A histidine flanked by two glycines marks the binding site on CbiX, a cobalamin (vitamin B12) biosynthesis protein from Bacillota. The site combines this loop, a second loop bearing leucine and aromatic side chains, and neighbouring helices. The starting design is a 94-residue minibinder that meets it with three helices.

Target sequence, possibly one domain of the protein: MDRGIIILGHGSKAPEALETLKKIAEMVRVSLGDGIVEIASLQFNKPDLPEAIQTVIAKGARKVIIIPLFLYNGIHMQEDIPAVIAEQKDKNPGVEIVLAKNLGADDRIVGVLLDRIKEVS

Starting binder: SNLNVDEMSPEEVLMAYLMFEGVSSIEDMIKKGDDSEEAQKQKKAIKELMKLLVKADPKHLEVFVKMLEYVENPEAKKELEEFRKELEEVIANQ

Co-folded model of the target and the binder:
């Protein structure tokens, strides 16, 4: 398998935030079977995105898929992440690097919340 | 008061993450000075999601308060402290 997945968070000084991101990445890894799944953070935490990209490539990935777990889709974040990807593509010419759509406030997430509200109402 | 991520279901982990991400997103918007109409719509949507998270399980207010300890930007902290009162009202009205 030549696919590496990077679950990308904002980063936080709150240790619990990093712990939840790590757990989400582990759940994704298990759900995909054997696979290369790493976390990355834009700030405060390691690894950063360049480090995570190099890690999945070192593990054998030739296609890197970056999944931003962000609710907010800011112009600067969209510019900064693509700039990192461009630089990493230049350094690794045989590797495909793809940026997925950010998480957002998806209707499936809201649906689960509404079900839970109904259960306690 | 401390989350034990290893004892949480996948849904509980995702909901806690969304609270952390909501606070981080709002702080980031304020730090960057993003006053665009689109950013304001996203901020409003994030706040409504956080109210739903607290309504679904009051423990998510504890997650919010914990994350607030780490918010350093003074404008963001002020706005999030005001929003905390709205979250407390969600619990009080259940």
């Amino acid at each position: 398998m030549d696919r590496g997945i990077i679950i990308l968070g904002h980063g936080s000084k709150a240790p619990e935030a990093l712990e939840t991101l790590k757990k989400i990445a582990e759940m994704v890894r298990v759900s995909l079977g054997d696979g290369i799944v790493e976390i990355a953070s834009l700030q405060f935490n390691k690894p950063d995105l360049p480090e995570a990209i190099q890690t999945v490539i070192a593990k054998g990935a030739r296609k890197v898929i970056i999944i931003p777990l962000f609710l907010y889709n800011g112009i600067h974040m969209q510019e900064d992440i693509p700039a990192v990807i461009a630089e990493q593509k230049d350094k690794n010419p045989g590797v495909e690097i793809v940026l997925a759509k950010n998480l957002g406030a998806d209707d499936r997430i809201v649906g689960v919340l509404l079900d839970r509200i109904k259960e306690v109402s | 008061s401390n989350l034990n991520v290893d004892e949480m279901s996948p849904e509980e982990v995702l909901m806690a993450y969304l609270m952390f991400e909501g606070v981080s997103s709002i702080e980031d918007m304020i730090k960057k000075g993003d006053d665009s109409e689109e950013a304001q719509k996203q901020k409003k949507a994030i706040k409504e999601l956080m109210k739903l998270l607290v309504k679904a399980d009051p423990k998510h207010l504890e997650v919010f308060v914990k994350m607030l300890e780490y918010v350093e930007n003074p404008e963001a902290k002020k706005e999030l402290e005001e929003f905390r009162k709205e979250l407390e009202e969600v619990i009080a009205n259940q």

All structures and binding outcomes here are computed predictions, not measurements. Each mutant is compared with the parent, the best design up to that point, and its swaps, all in the binder, are carried forward only if it ranks higher.

The mutant F20W, S25V, L52E ranks lower than the parent. Binder Phe20 lies against target Glu16, Ala17 and Thr20, whereas the larger tryptophan shifts toward the His10 loop and hydrogen-bonds to Ser12. Binder Val25 gains contact with target Tyr72, but Glu52 gives up leucine's hold on target Leu113 and Ile117. Binder Glu21 also loses its hydrogen bond to target His10, so several causes are plausible.

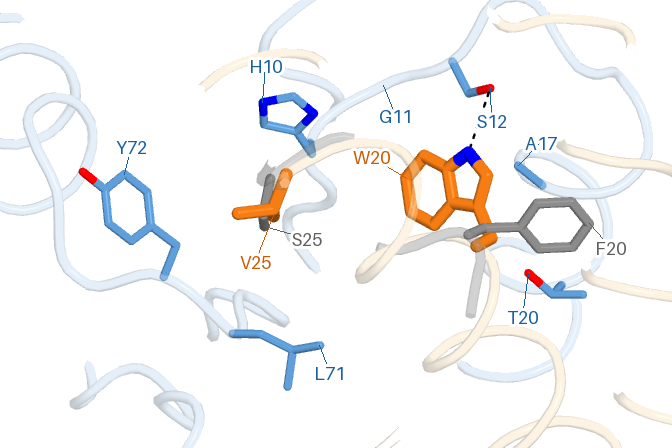
F20W and S25V near target His10, Ser12, Ala17 and Tyr72, with old side chains in gray, new ones in orange and target residues in blue. These views use one predicted model apiece and draw its polar contacts as dashes; the discussion ignores those that don't recur across predictions.

F20I with I46L is predicted to be neutral. Binder Ile20 reaches the same target residues as phenylalanine, and Leu46 keeps target Leu71 while losing Tyr72. These hydrophobic replacements apparently preserve enough of the fit, but neither is kept.

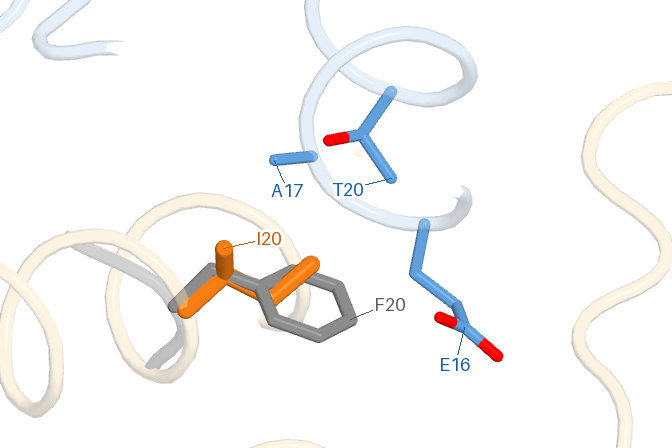
F20I beside target Glu16, Ala17 and Thr20.

Y17S with I46L ranks far worse. Binder Tyr17, in the first helix, rests against target Thr20, Leu21, Ile24 and Leu69 and hydrogen-bonds to the Leu69 backbone. Serine is too short to do either well, and binder Glu21 also loses contact with target Phe70 and Leu71. Since I46L was tolerated in the preceding mutant, Y17S is the likelier cause.

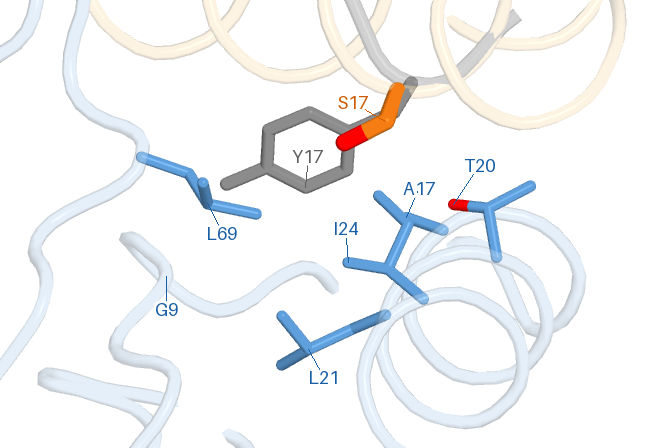
Y17S among target Thr20, Leu21, Ile24 and Leu69.

Predicted binding is essentially unchanged by D28E with L52Y. Binder Asp28 only grazes the target, while the longer glutamate lies against target Tyr72 and His76 and hydrogen-bonds to the latter. Binder Tyr52 loses leucine's contacts with target Leu113 and Ile117. A gain and a loss may cancel, and the parent stays.

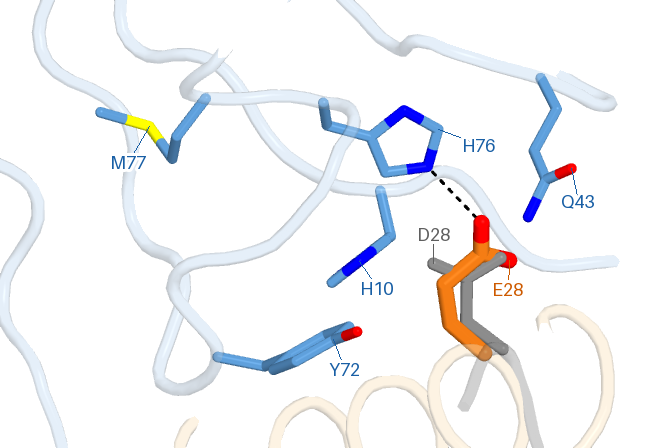
D28E near target His10, Tyr72 and His76.

Together, V5P, Q42R and Y70V are predicted to be deleterious. Binder Pro5 and Val70 retain their predecessors' target partners. Binder Arg42 trades glutamine's hydrogen bond to the target Asn73 backbone for one to the Gly104 backbone and a salt bridge with Asp107. Meanwhile, binder Glu11 loses its salt bridge to target Arg116 and Met15 leaves target Leu113, so the new bonds may come at the expense of the first helix's fit.

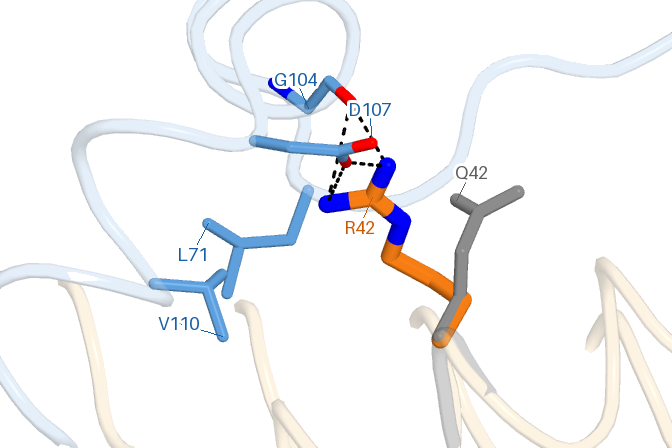
Q42R near target Gly104 and Asp107, with the old binder laid onto the new pose.

The combination M15R, D28Y, Y70T also ranks lower. Binder Tyr28 spreads across target His10, Tyr72 and His76 and hydrogen-bonds to Asp80, and Thr70 stays against target Lys13 and Ala14. Arg15, however, loses methionine's contact with target Leu113. A charge probably suits that greasy patch poorly, though the smaller side chain at binder position 70 may also contribute.

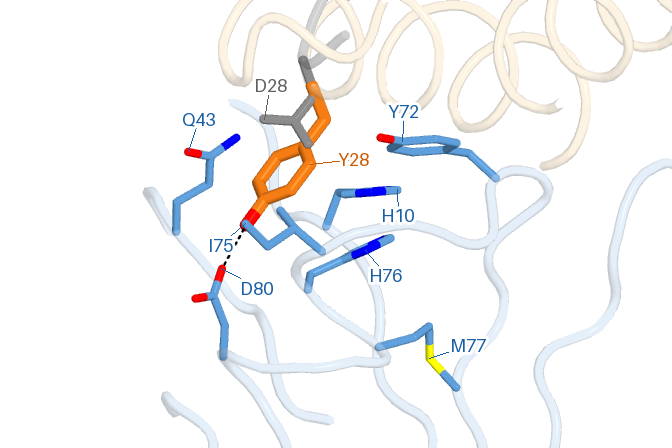
D28Y near target His10, Tyr72, His76 and Asp80.

L49G with L53F is predicted to be severely damaging. Binder Leu49, in the second helix, spans target Leu71 and Leu113, and glycine reaches neither, although Phe53 keeps its contact with Leu113. Binder Tyr17 and Glu21 also lose their hydrogen bonds to target Leu69 and His10, respectively. Glycine may leave a cavity and loosen the helix, while the bulkier phenylalanine could displace its neighbours.

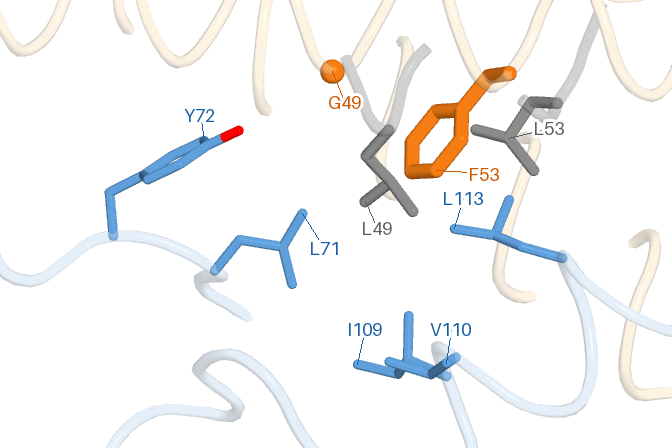
L49G and L53F near target Leu71, Tyr72 and Leu113.

With V5L, E21Q and A56R, predicted binding is reduced. Binder Gln21 still touches target Phe70 and Leu71 but lacks glutamate's hydrogen bonds to His10 and the Leu71 backbone. This suggests that the carboxylate, which accepts hydrogen bonds at both oxygens, suits the spot better than an amide. The swap is not isolated, however: binder Leu5 loses target Lys23, and Arg56 makes only glancing contact with target Asp107.

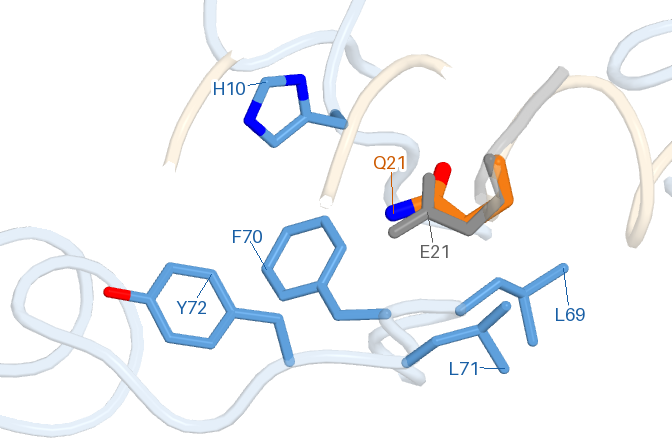
E21Q beside target His10, Phe70 and Leu71.

K32Y with Y70F is predicted to be beneficial, and this mutant becomes the parent. Binder Lys32 lies against target His76, whereas tyrosine settles on Ile75, a natural partner for an aromatic ring. Phe70, in the binder's third helix, keeps target Lys13 and Ala14 without the hydroxyl, and binder Asp28 gains a hydrogen bond to target His10. Better nonpolar packing may explain the gain, but the swaps cannot be credited separately.

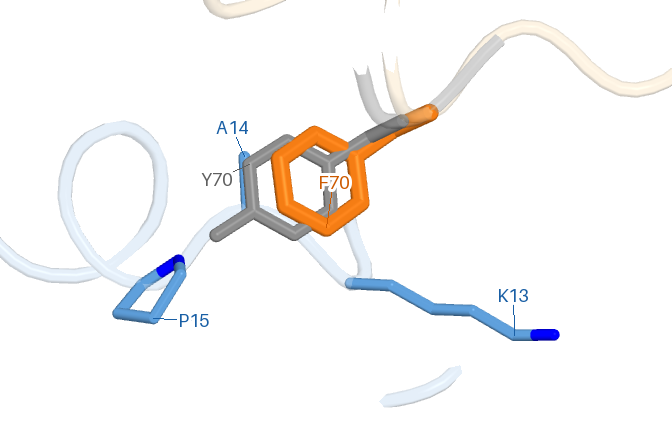
Y70F beside target Lys13, Ala14 and Pro15.

The mutant F20W, G22K ranks far lower. No reliable bound arrangement emerges, so its contacts cannot be read. In the parent, binder Phe20 rests on target Glu16 and Ala17, and Gly22 brushes target Leu71. Enlarging both may crowd the face of the first helix.

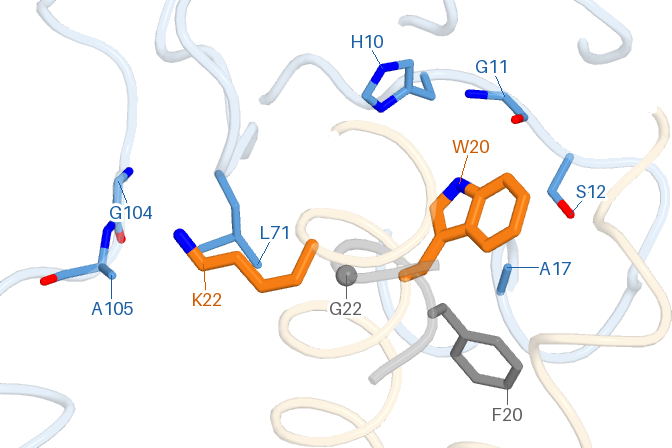
F20W and G22K near target His10, Ala17 and Leu71, with the mutant laid onto the earlier design's pose.

G22S, D28I and K55M together improve predicted binding, and all are carried forward. Binder Ile28 exchanges aspartate's hydrogen bonds to target His10 and His76 for packing against both histidines and Tyr72. Binder Met55 keeps lysine's contact with target Ile117 without the charge, and the small Ser22 still just skims target Leu71. Hydrophobic side chains plausibly suit these rings and the isoleucine, though their separate shares are unknown.

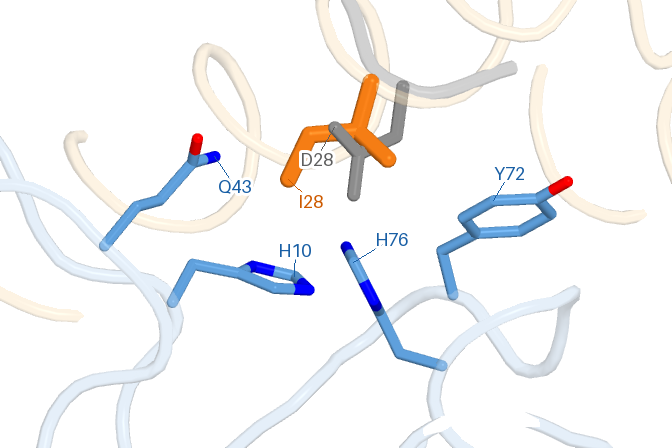
D28I among target His10, Tyr72 and His76.

I28R with F70S is predicted to be strongly deleterious. Binder Arg28 keeps target His10 and Tyr72 and hydrogen-bonds to Gln43, but loses His76. Ser70 gives up phenylalanine's contacts with target Lys13, Ala14 and Pro15. Nonpolar contact thus shrinks in two separate places, and either could account for the drop.

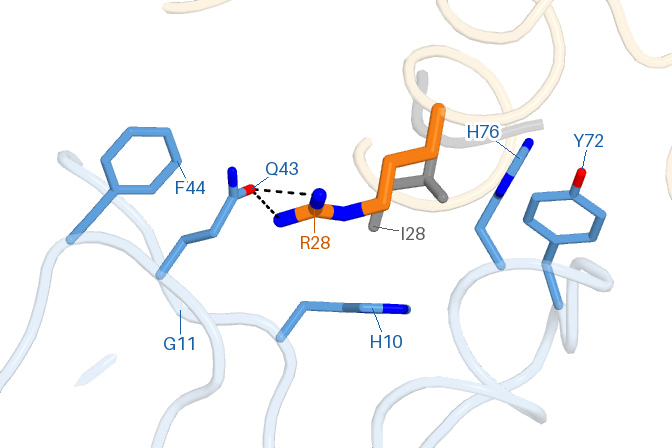
I28R near target His10, Gln43, Tyr72 and His76.

The mutant D35T, M67E ranks higher and replaces the parent. Binder Met67 scarcely reaches target Ser12 and Ala14, whereas glutamate accepts a hydrogen bond from Ser12. Binder loop position 35 makes no lasting target contact with either side chain, and binder Asp6 gains a salt bridge to target Lys23. The Ser12 bond is the most direct explanation, although an indirect effect of D35T remains possible.

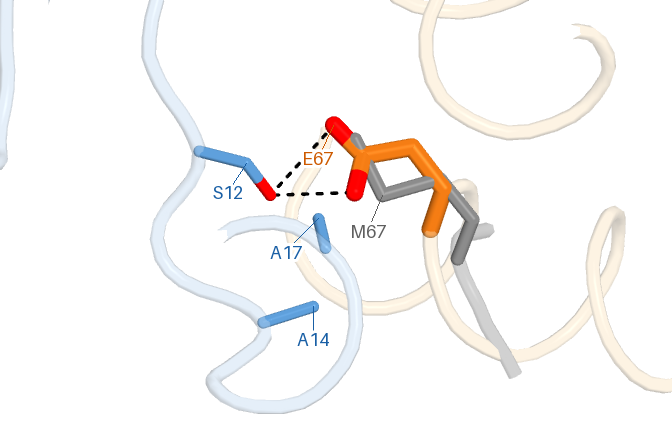
M67E near target Ser12, Ala14 and Ala17.

Predicted binding is greatly reduced by Y17M, F20Y and I28Q. Binder Met17 touches the same target residues as tyrosine but makes no hydrogen bond to the Leu69 backbone. Binder Tyr20 loses target Thr20, and Gln28 loses target His76. The result fits a need for more than hydrophobic bulk at binder position 17, without isolating it.

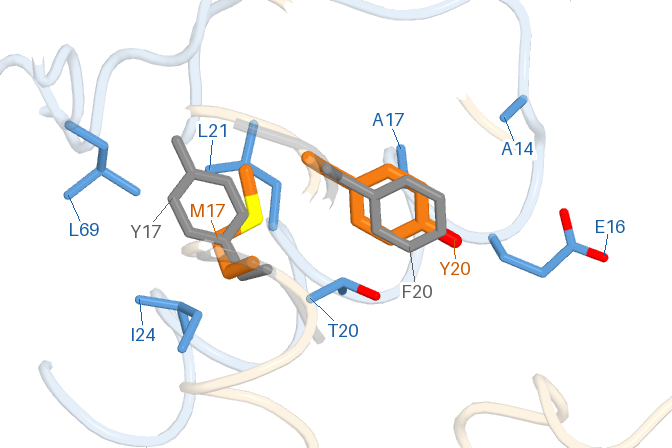
Y17M and F20Y near target Ala17, Thr20, Ile24 and Leu69.

Y17F, F20L and D34M together rank far worse, and the mutant has no dependable predicted pose. The swaps remove the binder hydroxyl available to bond with the target Leu69 backbone, the ring lying on target Ala17, and the carboxylate that hydrogen-bonds to target Tyr72. Any of these losses could matter.

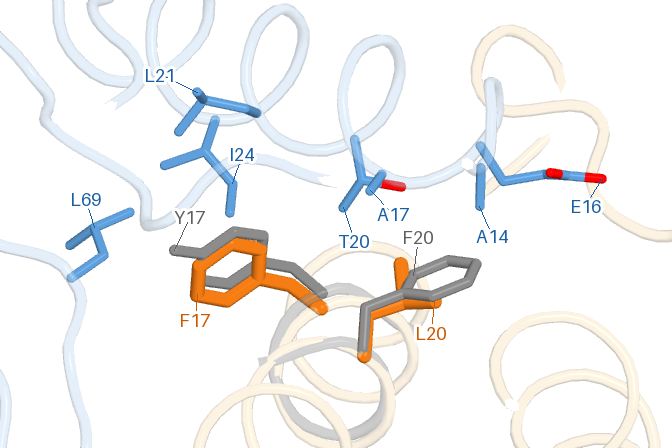
Y17F and F20L near target Ala17, Thr20, Ile24 and Leu69.

F20L with Q42E is predicted to be highly damaging. Binder Leu20 keeps target Glu16 and Ala17 but loses Thr20, which isoleucine retained, so shape may matter as well as hydrophobicity. Binder Glu42 loses glutamine's hydrogen bond to the target Asn73 backbone, perhaps because a carboxylate cannot donate one as an amide can.

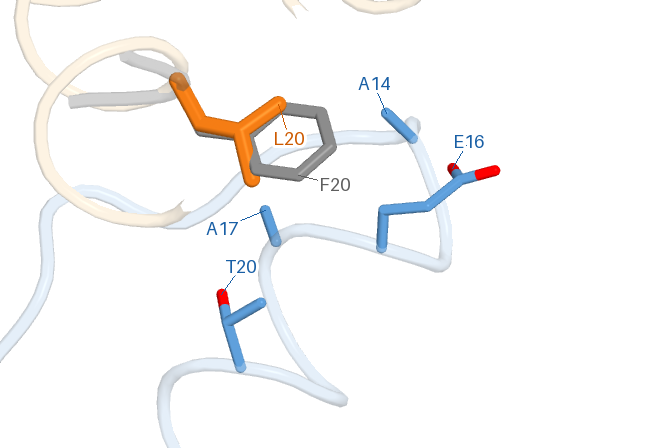
F20L beside target Glu16, Ala17 and Thr20.

The best design overall carries G22S, D28I, K32Y, D35T, K55M, M67E and Y70F. It ranks far higher than the starting binder, and its interface is predicted with confidence.

Final binder: SNLNVDEMSPEEVLMAYLMFESVSSIEIMIKYGDTSEEAQKQKKAIKELMKLLVMADPKHLEVFVKELEFVENPEAKKELEEFRKELEEVIANQ

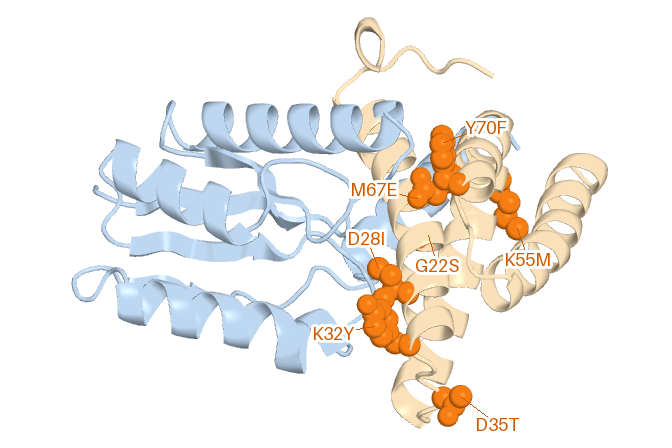
The final complex, with the target in pale blue, the binder in pale orange and side chains that differ from the start as orange spheres.

Because every mutant combines swaps, the preferences at single positions are inferences. The predictions favor a binder anchored by its first helix, with Tyr17 filling the space among target Thr20, Leu21, Ile24 and Leu69 and bonding to the Leu69 backbone. Binder Glu21 supplies a carboxylate for target His10, and position 20 suits phenylalanine, or possibly isoleucine, against target Glu16, Ala17 and Thr20.

Around this core, the favored binder has Ile28 against target His10, Tyr72 and His76, Tyr32 on target Ile75, and Phe70 over target Lys13 and Ala14. Hydrophobic side chains at binder positions 15, 52, 53 and 55 cover target Leu113 and Ile117, with Leu49 retained alongside them. Polar contacts complete the interface, pairing binder Asp34 with target Tyr72, Gln42 with the target Asn73 backbone and Glu67 with target Ser12.

The predictions argue against replacing binder Tyr17 or Glu21, placing tryptophan, tyrosine or leucine at position 20, and exchanging Ile28 for arginine or glutamine. They also disfavor glycine at 49, small side chains at 70, and new charges at 15 or 42.